# Reading the interface between a minibinder and CcmA

The target is the bacterial cell shape determination protein CcmA.

Target sequence: MFGKKNESKPLGRIDSLIGAGTRIEGSVYFTGGLRIDGEIKGSILAADGASSSMLVLSEHARIEGAVSVAHLVTNGTVVGPVAVTQSLEMQSKAQIVGDVEYAVIEMHQGAVIEGRLLHSANKPVELKLATSA

Starting binder sequence: SRRRADVDIRFEADGKPYRVPLRLDISDLLDPKVDAQRYELRADIENANGDVVDVLLIIDVRKVNGRPVFSIEVDAPDAKRGTVDDIGIRVIDD

This is the structural model for those sequences.
């Protein structure tokens, strides 16, 4: 009988890439992992119930609009509101200008937030039919 | 190799409570040549009631006898009264 390897890999694979030469005007809806190196003028929204969604912004990325995802790792710039339901990591060149709602925030030295911070642990739980997050 | 710190800052400004739970990447302190890291956060903190206060948080992390030691300052320039009520710190190694 051959032994089997146990594969224990972290979640957070990148399924989609928006490259550095790309500029999008409009909203981006995604599931899974999305890496953006380019520019978005519009909102970036994880699909409903995607508790494992992950958005990765490189230092070249610029988002002008709302970001609503489960996990955000950024070394780039967001101008607009950020709502992160699981974790926000801000790397050393990260800049967020706008209001930030977070459950967990990890900050590297050099990261900048200009706006309001709301820790989401104290929000009331509300049941709604067809609620989207 | 990574080292992080959970820092949970609880303070009052003008009689209203605020809480800022943060996680800091302090991995640079694993390098024996690095003695300190400094974190600055300027933000408007919103509490559960929707009250908002502008703060500057200054967090200095230094090695003393191989252990991280935290110095945390909360400055709320728009508040007439303020006090730091509690600071919870938990160091996490990966």
């Amino acid at each position: 009988m051959f032994g089997k390897k146990n594969e224990s890999k972290p979640l957070g694979r990148i399924d989609s890439l928006i490259g550095a030469g790309t500029r999008i005007e409009g909203s981006v809806y995604f599931t899974g992992g999305l890496r953006i190196d380019g520019e978005i003028k519009g909102s970036i929204l994880a699909a409903d119930g995607a508790s494992s969604s992950m958005l990765v912004l490189s230092e070249h990325a610029r988002i002008e609009g709302a970001v609503s995802v489960a996990h955000l790792v950024t070394n780039g710039t967001v101008v607009g509101p950020v709502a992160v339901t699981q974790s926000l990591e801000m790397q050393s060149k990260a800049q967020i200008v706008g209001d930030v709602e977070y459950a967990v925030i990890e900050m590297h030295q050099g990261a900048v937030i200009e706006g309001r911070l709301l820790h989401s642990a104290n929000k009331p739980v509300e049941l709604k039919l067809a609620t989207s997050a | 190799s990574r080292r992080r710190a959970d820092v949970d800052i609880r303070f009052e400004a003008d009689g209203k409570p605020y809480r800022v739970p943060l996680r800091l990447d302090i991995s640079d302190l694993l390098d024996p040549k690095v003695d300190a890291q400094r974190y600055e956060l300027r933000a408007d903190i919103e509490n559960a009631n929707g009250d908002v206060v502008d703060v500057l948080l200054i967090i200095d992390v230094r090695k003393v006898n191989g252990r991280p030691v935290f110095s945390i300052e909360v400055d709320a320039p728009d508040a007439k009264r303020g006090t730091v009520d509690d600071i919870g710190i938990r160091v996490i190694d990966d």

All structures and binding effects described here are computed predictions, not laboratory measurements.

## The pairing strands

Problem: Could you say whether the binder substitutions R23E/D44P/E46P are favourable for binding?

Solution: No, they are predicted to be highly unfavourable. In the parent, meaning the best design so far, Arg23 forms backbone hydrogen bonds with target Ile105 and Met107, Asp44 with target Gly115 and Leu117, and Glu46 with target Leu117. The mutant cannot be placed reliably. Proline lacks an amide hydrogen and could disrupt this pairing, though no substitution is tested alone.

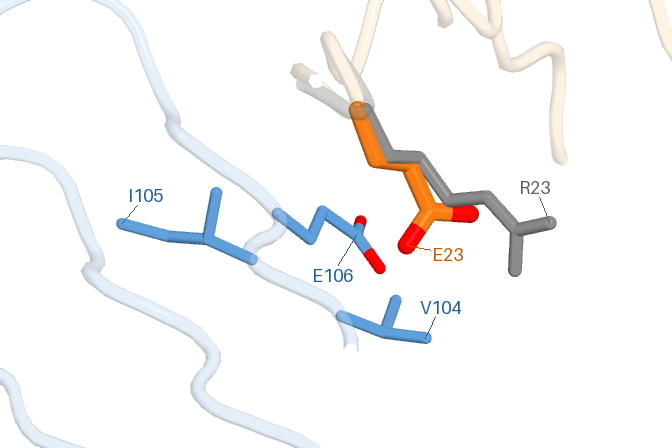
R23E laid onto the parent's pose near target Val104, Ile105 and Glu106, with the old side chain gray, the new one orange and target residues blue. These views use one predicted model apiece and draw its polar contacts as dashes; the discussion ignores those that don't recur across predictions.

Problem: Is the L41V mutant a weaker or stronger partner for the target?

Solution: Much weaker, the prediction says. Binder Leu41, on strand 3, rests against target Met107 and Ile113, whereas the mutant has no dependable docking position. Valine is also hydrophobic, but perhaps too short to reach this patch.

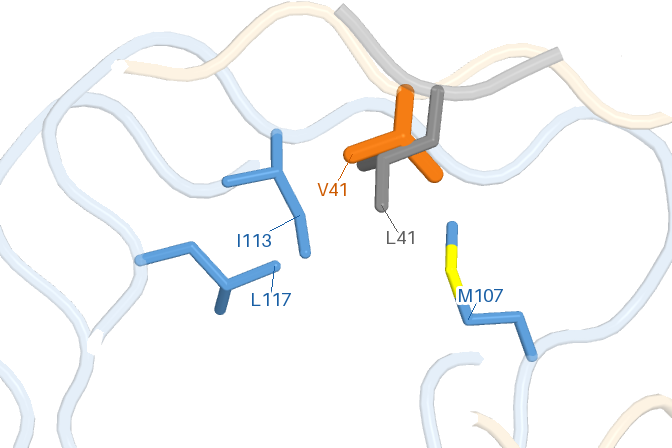
L41V beside target Met107, Ile113 and Leu117.

Problem: Does L24K weaken the interaction?

Solution: Yes, the modelled interaction weakens. Binder Leu24, on strand 2, only grazes target Met107, yet lysine leaves the binding mode uncertain. So slight a contact explains little, although a charge may be unwelcome in this hydrophobic position.

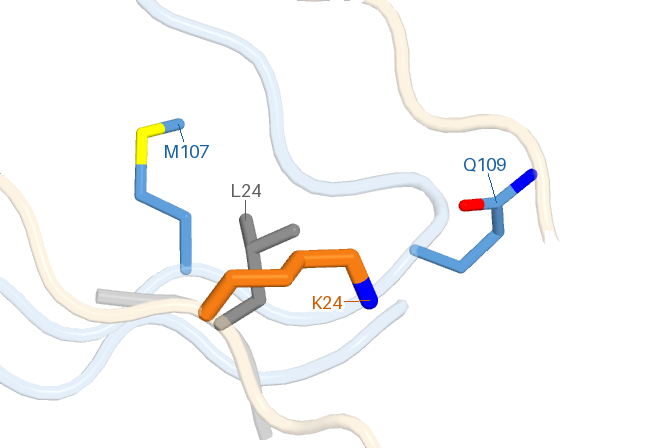
L24K near target Met107 and Gln109.

Problem: Would you call D44G a favourable change?

Solution: Yes, the predicted gain is large, and this mutant becomes the parent. Binder Gly44 keeps strand 3's backbone bonds to target Gly115 and Leu117. The aspartate's contact with target Arg116 disappears, as does binder Glu46's salt bridge to that arginine. These losses do not explain the gain; possibly glycine lets the paired backbones settle more comfortably.

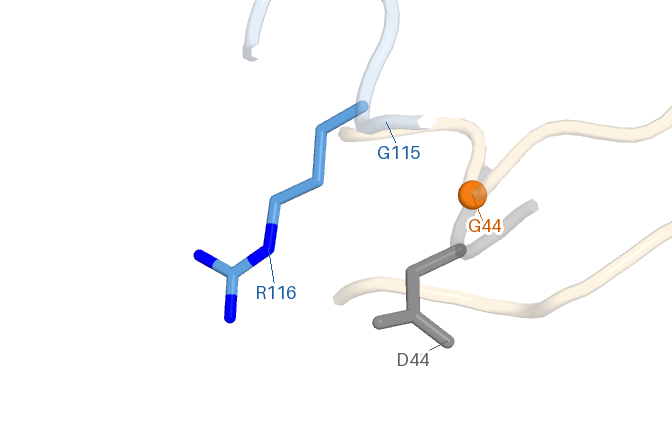
D44G beside target Gly115 and Arg116.

Problem: Does R19K/R23E/E46D make a weaker or stronger partner?

Solution: A far weaker one is expected, with no trustworthy placement. In the parent, Arg19 brushes target His119, Arg23 lies against target Glu106, and Glu46 contacts target Leu117 and Leu118. Binder Glu23 could repel target Glu106, which also fits the earlier mutant containing it, but its effect is never isolated.

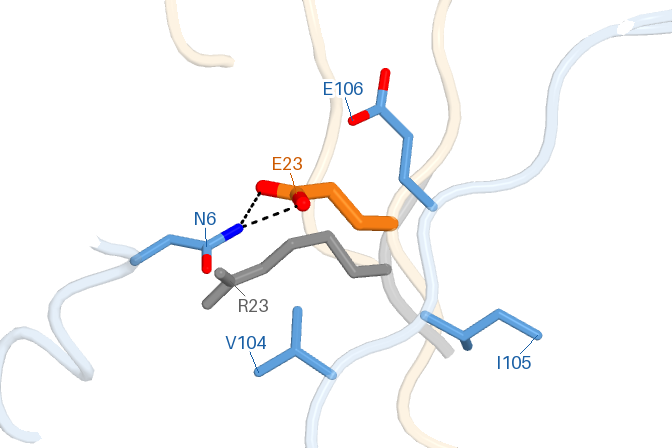
R23E with target Asn6, Val104, Ile105 and Glu106.

Problem: Does R2K/P21F/Q37S loosen the binder's hold?

Solution: Yes, predicted binding drops sharply. The parent's Arg2 forms a salt bridge with target Glu106, and its Gln37 skims target Gln109. Binder Pro21 nestles against target Tyr102 and His119, its backbone hydrogen bonding to the tyrosine. Phenylalanine may fit that niche poorly, but with combined substitutions and no convincing complex, the cause stays open.

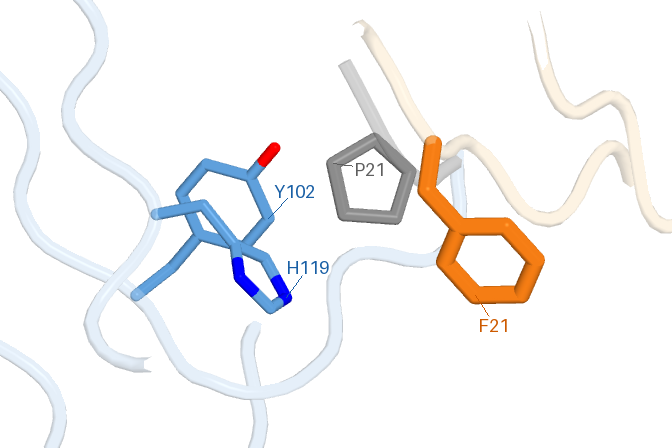
P21F beside target Tyr102 and His119.

## Around target Glu106, His108 and Gln109

Problem: Could you say whether D25N is favourable for binding?

Solution: Yes, strongly so in the prediction, and it joins D44G in the parent. Binder Asp25, on strand 2, holds a negative charge close to target Glu106. The similarly sized, neutral asparagine hydrogen bonds to that glutamate, while keeping the backbone pairing with target Met107 and contact with target His108. A repulsion has probably become an attraction.

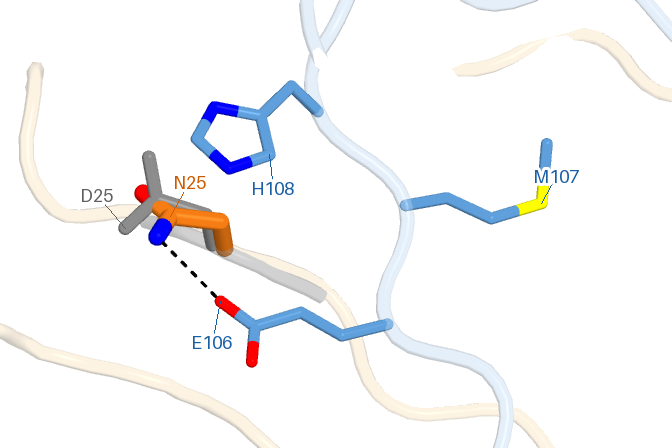
D25N beside target Glu106, Met107 and His108.

Problem: Is the Y39F mutant a weaker or stronger partner?

Solution: Apparently neither, as modelled, so the parent stays. On binder strand 3, phenylalanine leans on target His108 and Gln109 as tyrosine does, although binder Arg38 loses its backbone hydrogen bond to that glutamine. The hydroxyl seems dispensable.

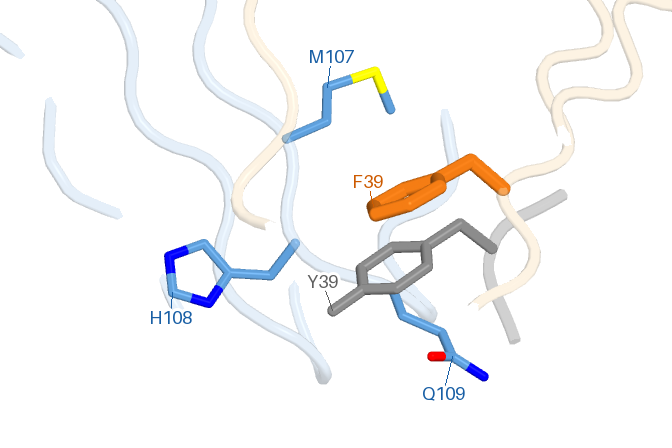
Y39F with target Met107, His108 and Gln109.

Problem: Does Y39H weaken the interaction?

Solution: No, the computed interaction is essentially unaffected, and the parent keeps Tyr39. Histidine preserves the contacts with target His108 and Gln109, suggesting that a smaller, more polar ring serves about as well.

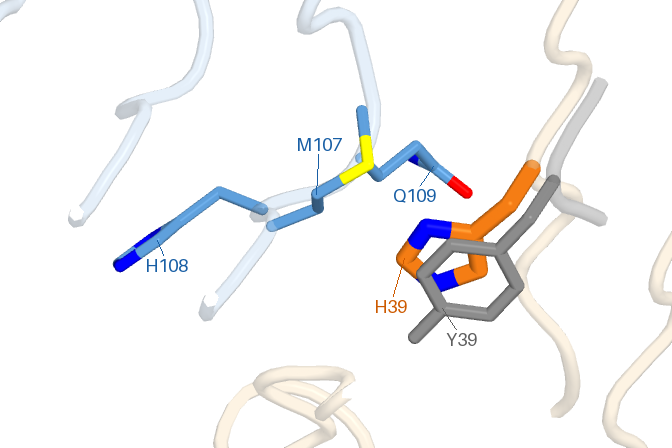
Y39H with target Met107, His108 and Gln109.

Problem: Is R23V/S27T/Y39W a favourable combination?

Solution: Yes, predicted binding improves, and all three substitutions are carried forward. Binder Val23, a residue well suited to strands, keeps the backbone pairing and contact with target Glu106, and adds packing against target Ile105. Binder Trp39 retains the ring contacts and gains hydrogen bonds to the backbone of target Met107 and His108. Binder loop position 27 makes no lasting target contact as serine or threonine. The credit belongs to the set.

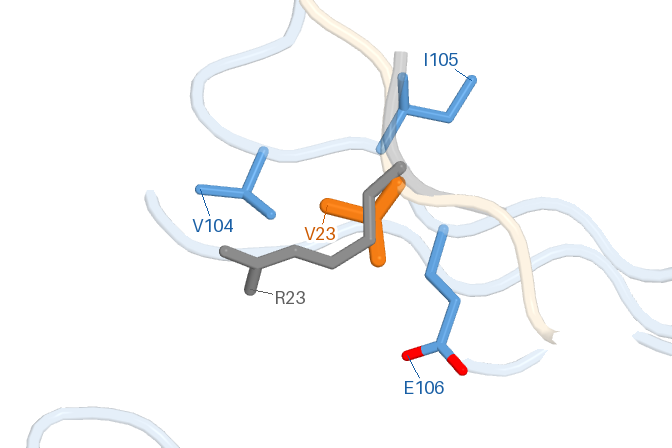
R23V beside target Val104, Ile105 and Glu106.

Problem: Is the W39A mutant a weaker or stronger partner?

Solution: Far weaker, by prediction. Alanine loses the tryptophan's contacts with target Met107, His108 and Gln109, and binder Asn25 loses a hydrogen bond to target His108. Given the tolerance for other rings, this position appears to need a broad side chain to cover the surface.

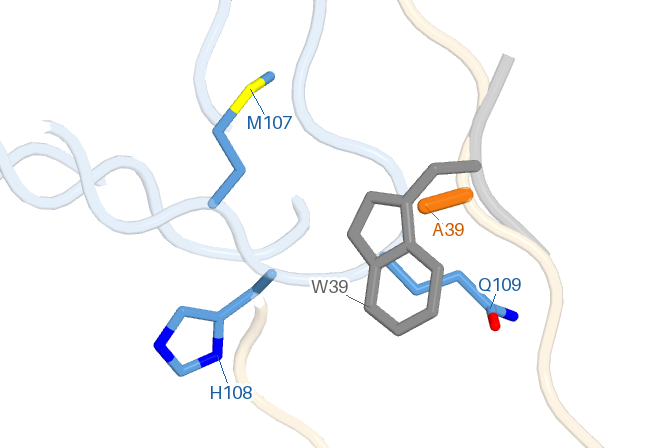
W39A with target Met107, His108 and Gln109.

Problem: Does R38Q weaken the interaction?

Solution: No, modelled binding hardly moves, and the parent stands. Either side chain leaves this strand 3 residue only glancing off target Gln109, so its charge seems to matter little.

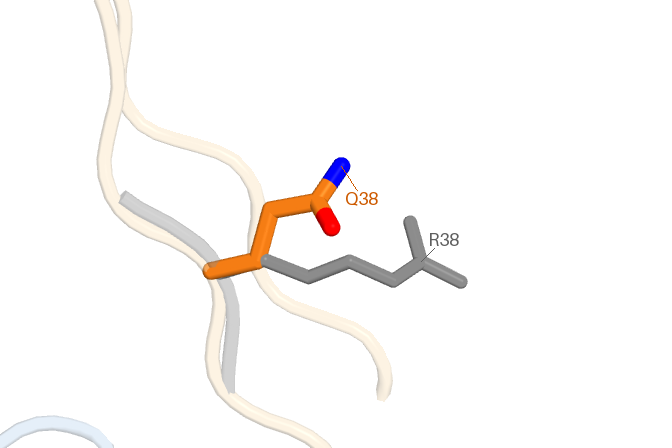
R38Q, with no target residue close enough to be drawn.

## Along binder strands 2 and 3

Problem: Could you say whether A43I is favourable?

Solution: It is predicted to be neutral and is not kept. Binder Ala43 touches target Leu117; isoleucine also reaches target Ile113, while binder Arg2 gains a salt bridge to target Glu89. Extra contacts need not make a better design.

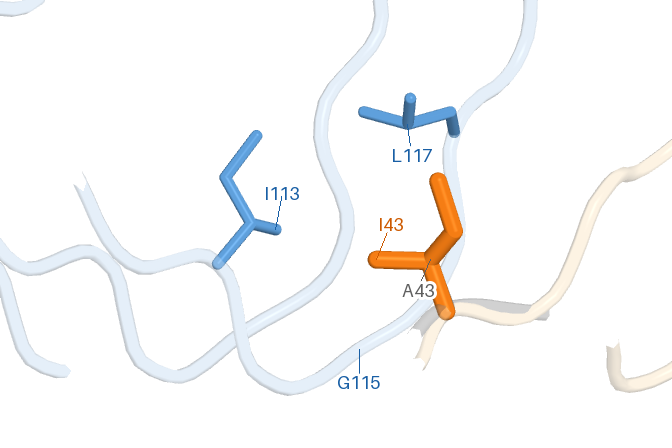
A43I, with the old binder laid onto the new pose, near target Ile113, Gly115 and Leu117.

Problem: Does N25K make a weaker or stronger partner?

Solution: A much weaker one, as computed. Lysine keeps the backbone pairing and packing but loses asparagine's hydrogen bonds to target Glu106 and His108. Binder Arg4 also loses contact with that glutamate, and binder Trp39 its bond to that histidine's backbone. Hydrogen bond geometry appears to matter more here than an opposite charge.

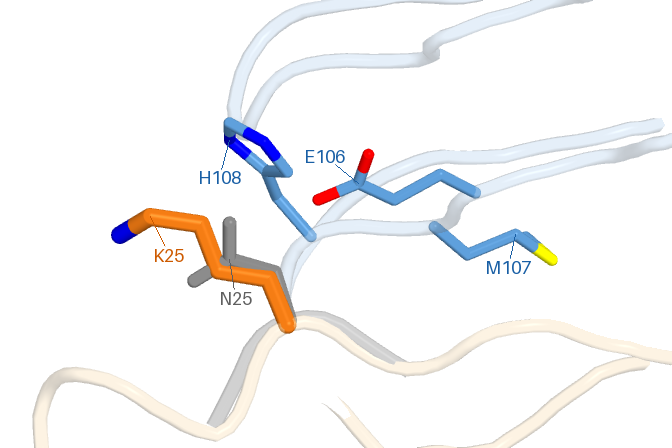
N25K beside target Glu106, Met107 and His108.

Problem: Does Q37W weaken the interaction?

Solution: No, predicted binding is about the same, so the parent remains. Tryptophan meets target Gln109 more fully than glutamine does. Meanwhile, binder Trp39 trades its bonds to target Met107 and His108, and its packing against the latter, for packing against target Met107 and a bond to target Ala111's backbone. Gains and losses may cancel.

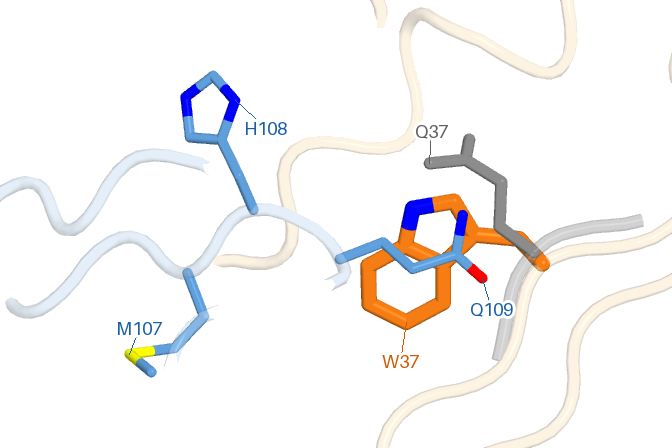
Q37W with target Met107, His108 and Gln109.

Problem: Would you call N25D favourable in this parent?

Solution: No, it is modelled as unfavourable. Aspartate still bonds to target Met107 and His108, but replaces the hydrogen bond to target Glu106 with a close approach of like charges. Binder Arg4 also loses contact with that glutamate. This supports the case for a neutral amide.

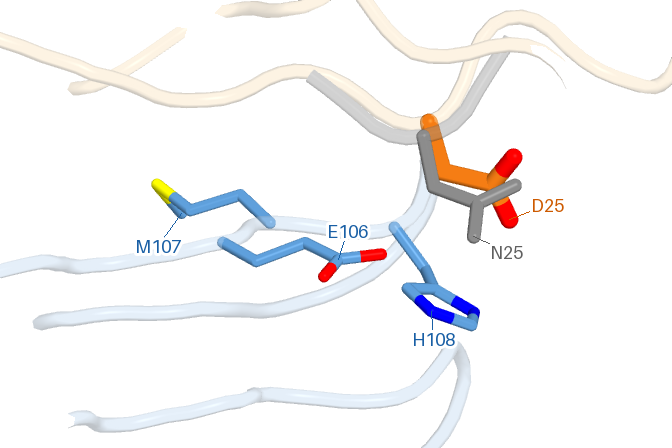
N25D beside target Glu106, Met107 and His108.

Problem: Is the N47S mutant a weaker or stronger partner?

Solution: Neither, the prediction suggests, and the parent is retained. Binder Asn47, on strand 3, has no persistent target contact, and serine merely brushes target Asn122, probably too lightly to matter.

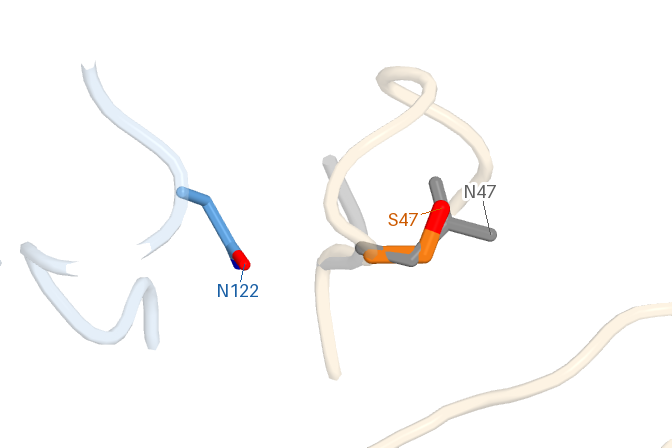
N47S near target Asn122.

## The whole interface

The best design carries R23V/D25N/S27T/Y39W/D44G. Its interface is confidently modelled, and it is predicted to bind far better than the starting design.

Final binder sequence: SRRRADVDIRFEADGKPYRVPLVLNITDLLDPKVDAQRWELRAGIENANGDVVDVLLIIDVRKVNGRPVFSIEVDAPDAKRGTVDDIGIRVIDD

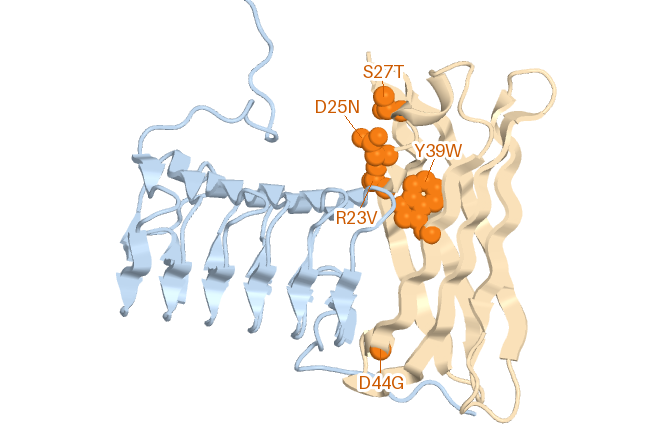
The final complex, with the target pale blue, the binder pale orange and side chains that differ from the start as orange spheres.

The predictions favour a binder that pairs backbones with two stretches of CcmA: binder positions 23 and 25 with target Ile105 and Met107, and binder positions 44 and 46 with target Gly115 and Leu117. Within the binder, the clearest preferences are asparagine at 25, glycine over aspartate at 44, an aromatic ring at 39 and leucine over valine at 41. Val23 and Trp39 show an advantage over the starting residues only together with Thr27.

Supporting contacts in the final model include binder Pro21 against target Tyr102 and His119, binder Ala43 and Ile45 against target Leu117, and salt bridges from binder Arg2 to target Glu106 and, present once more, from binder Glu46 to target Arg116.

The predictions disfavour aspartate or lysine at binder position 25, lysine at 24, alanine at 39 and valine at 41. Less certainly, because the evidence comes from combined substitutions, they also argue against glutamate at 23, phenylalanine at 21 and prolines at 44 and 46.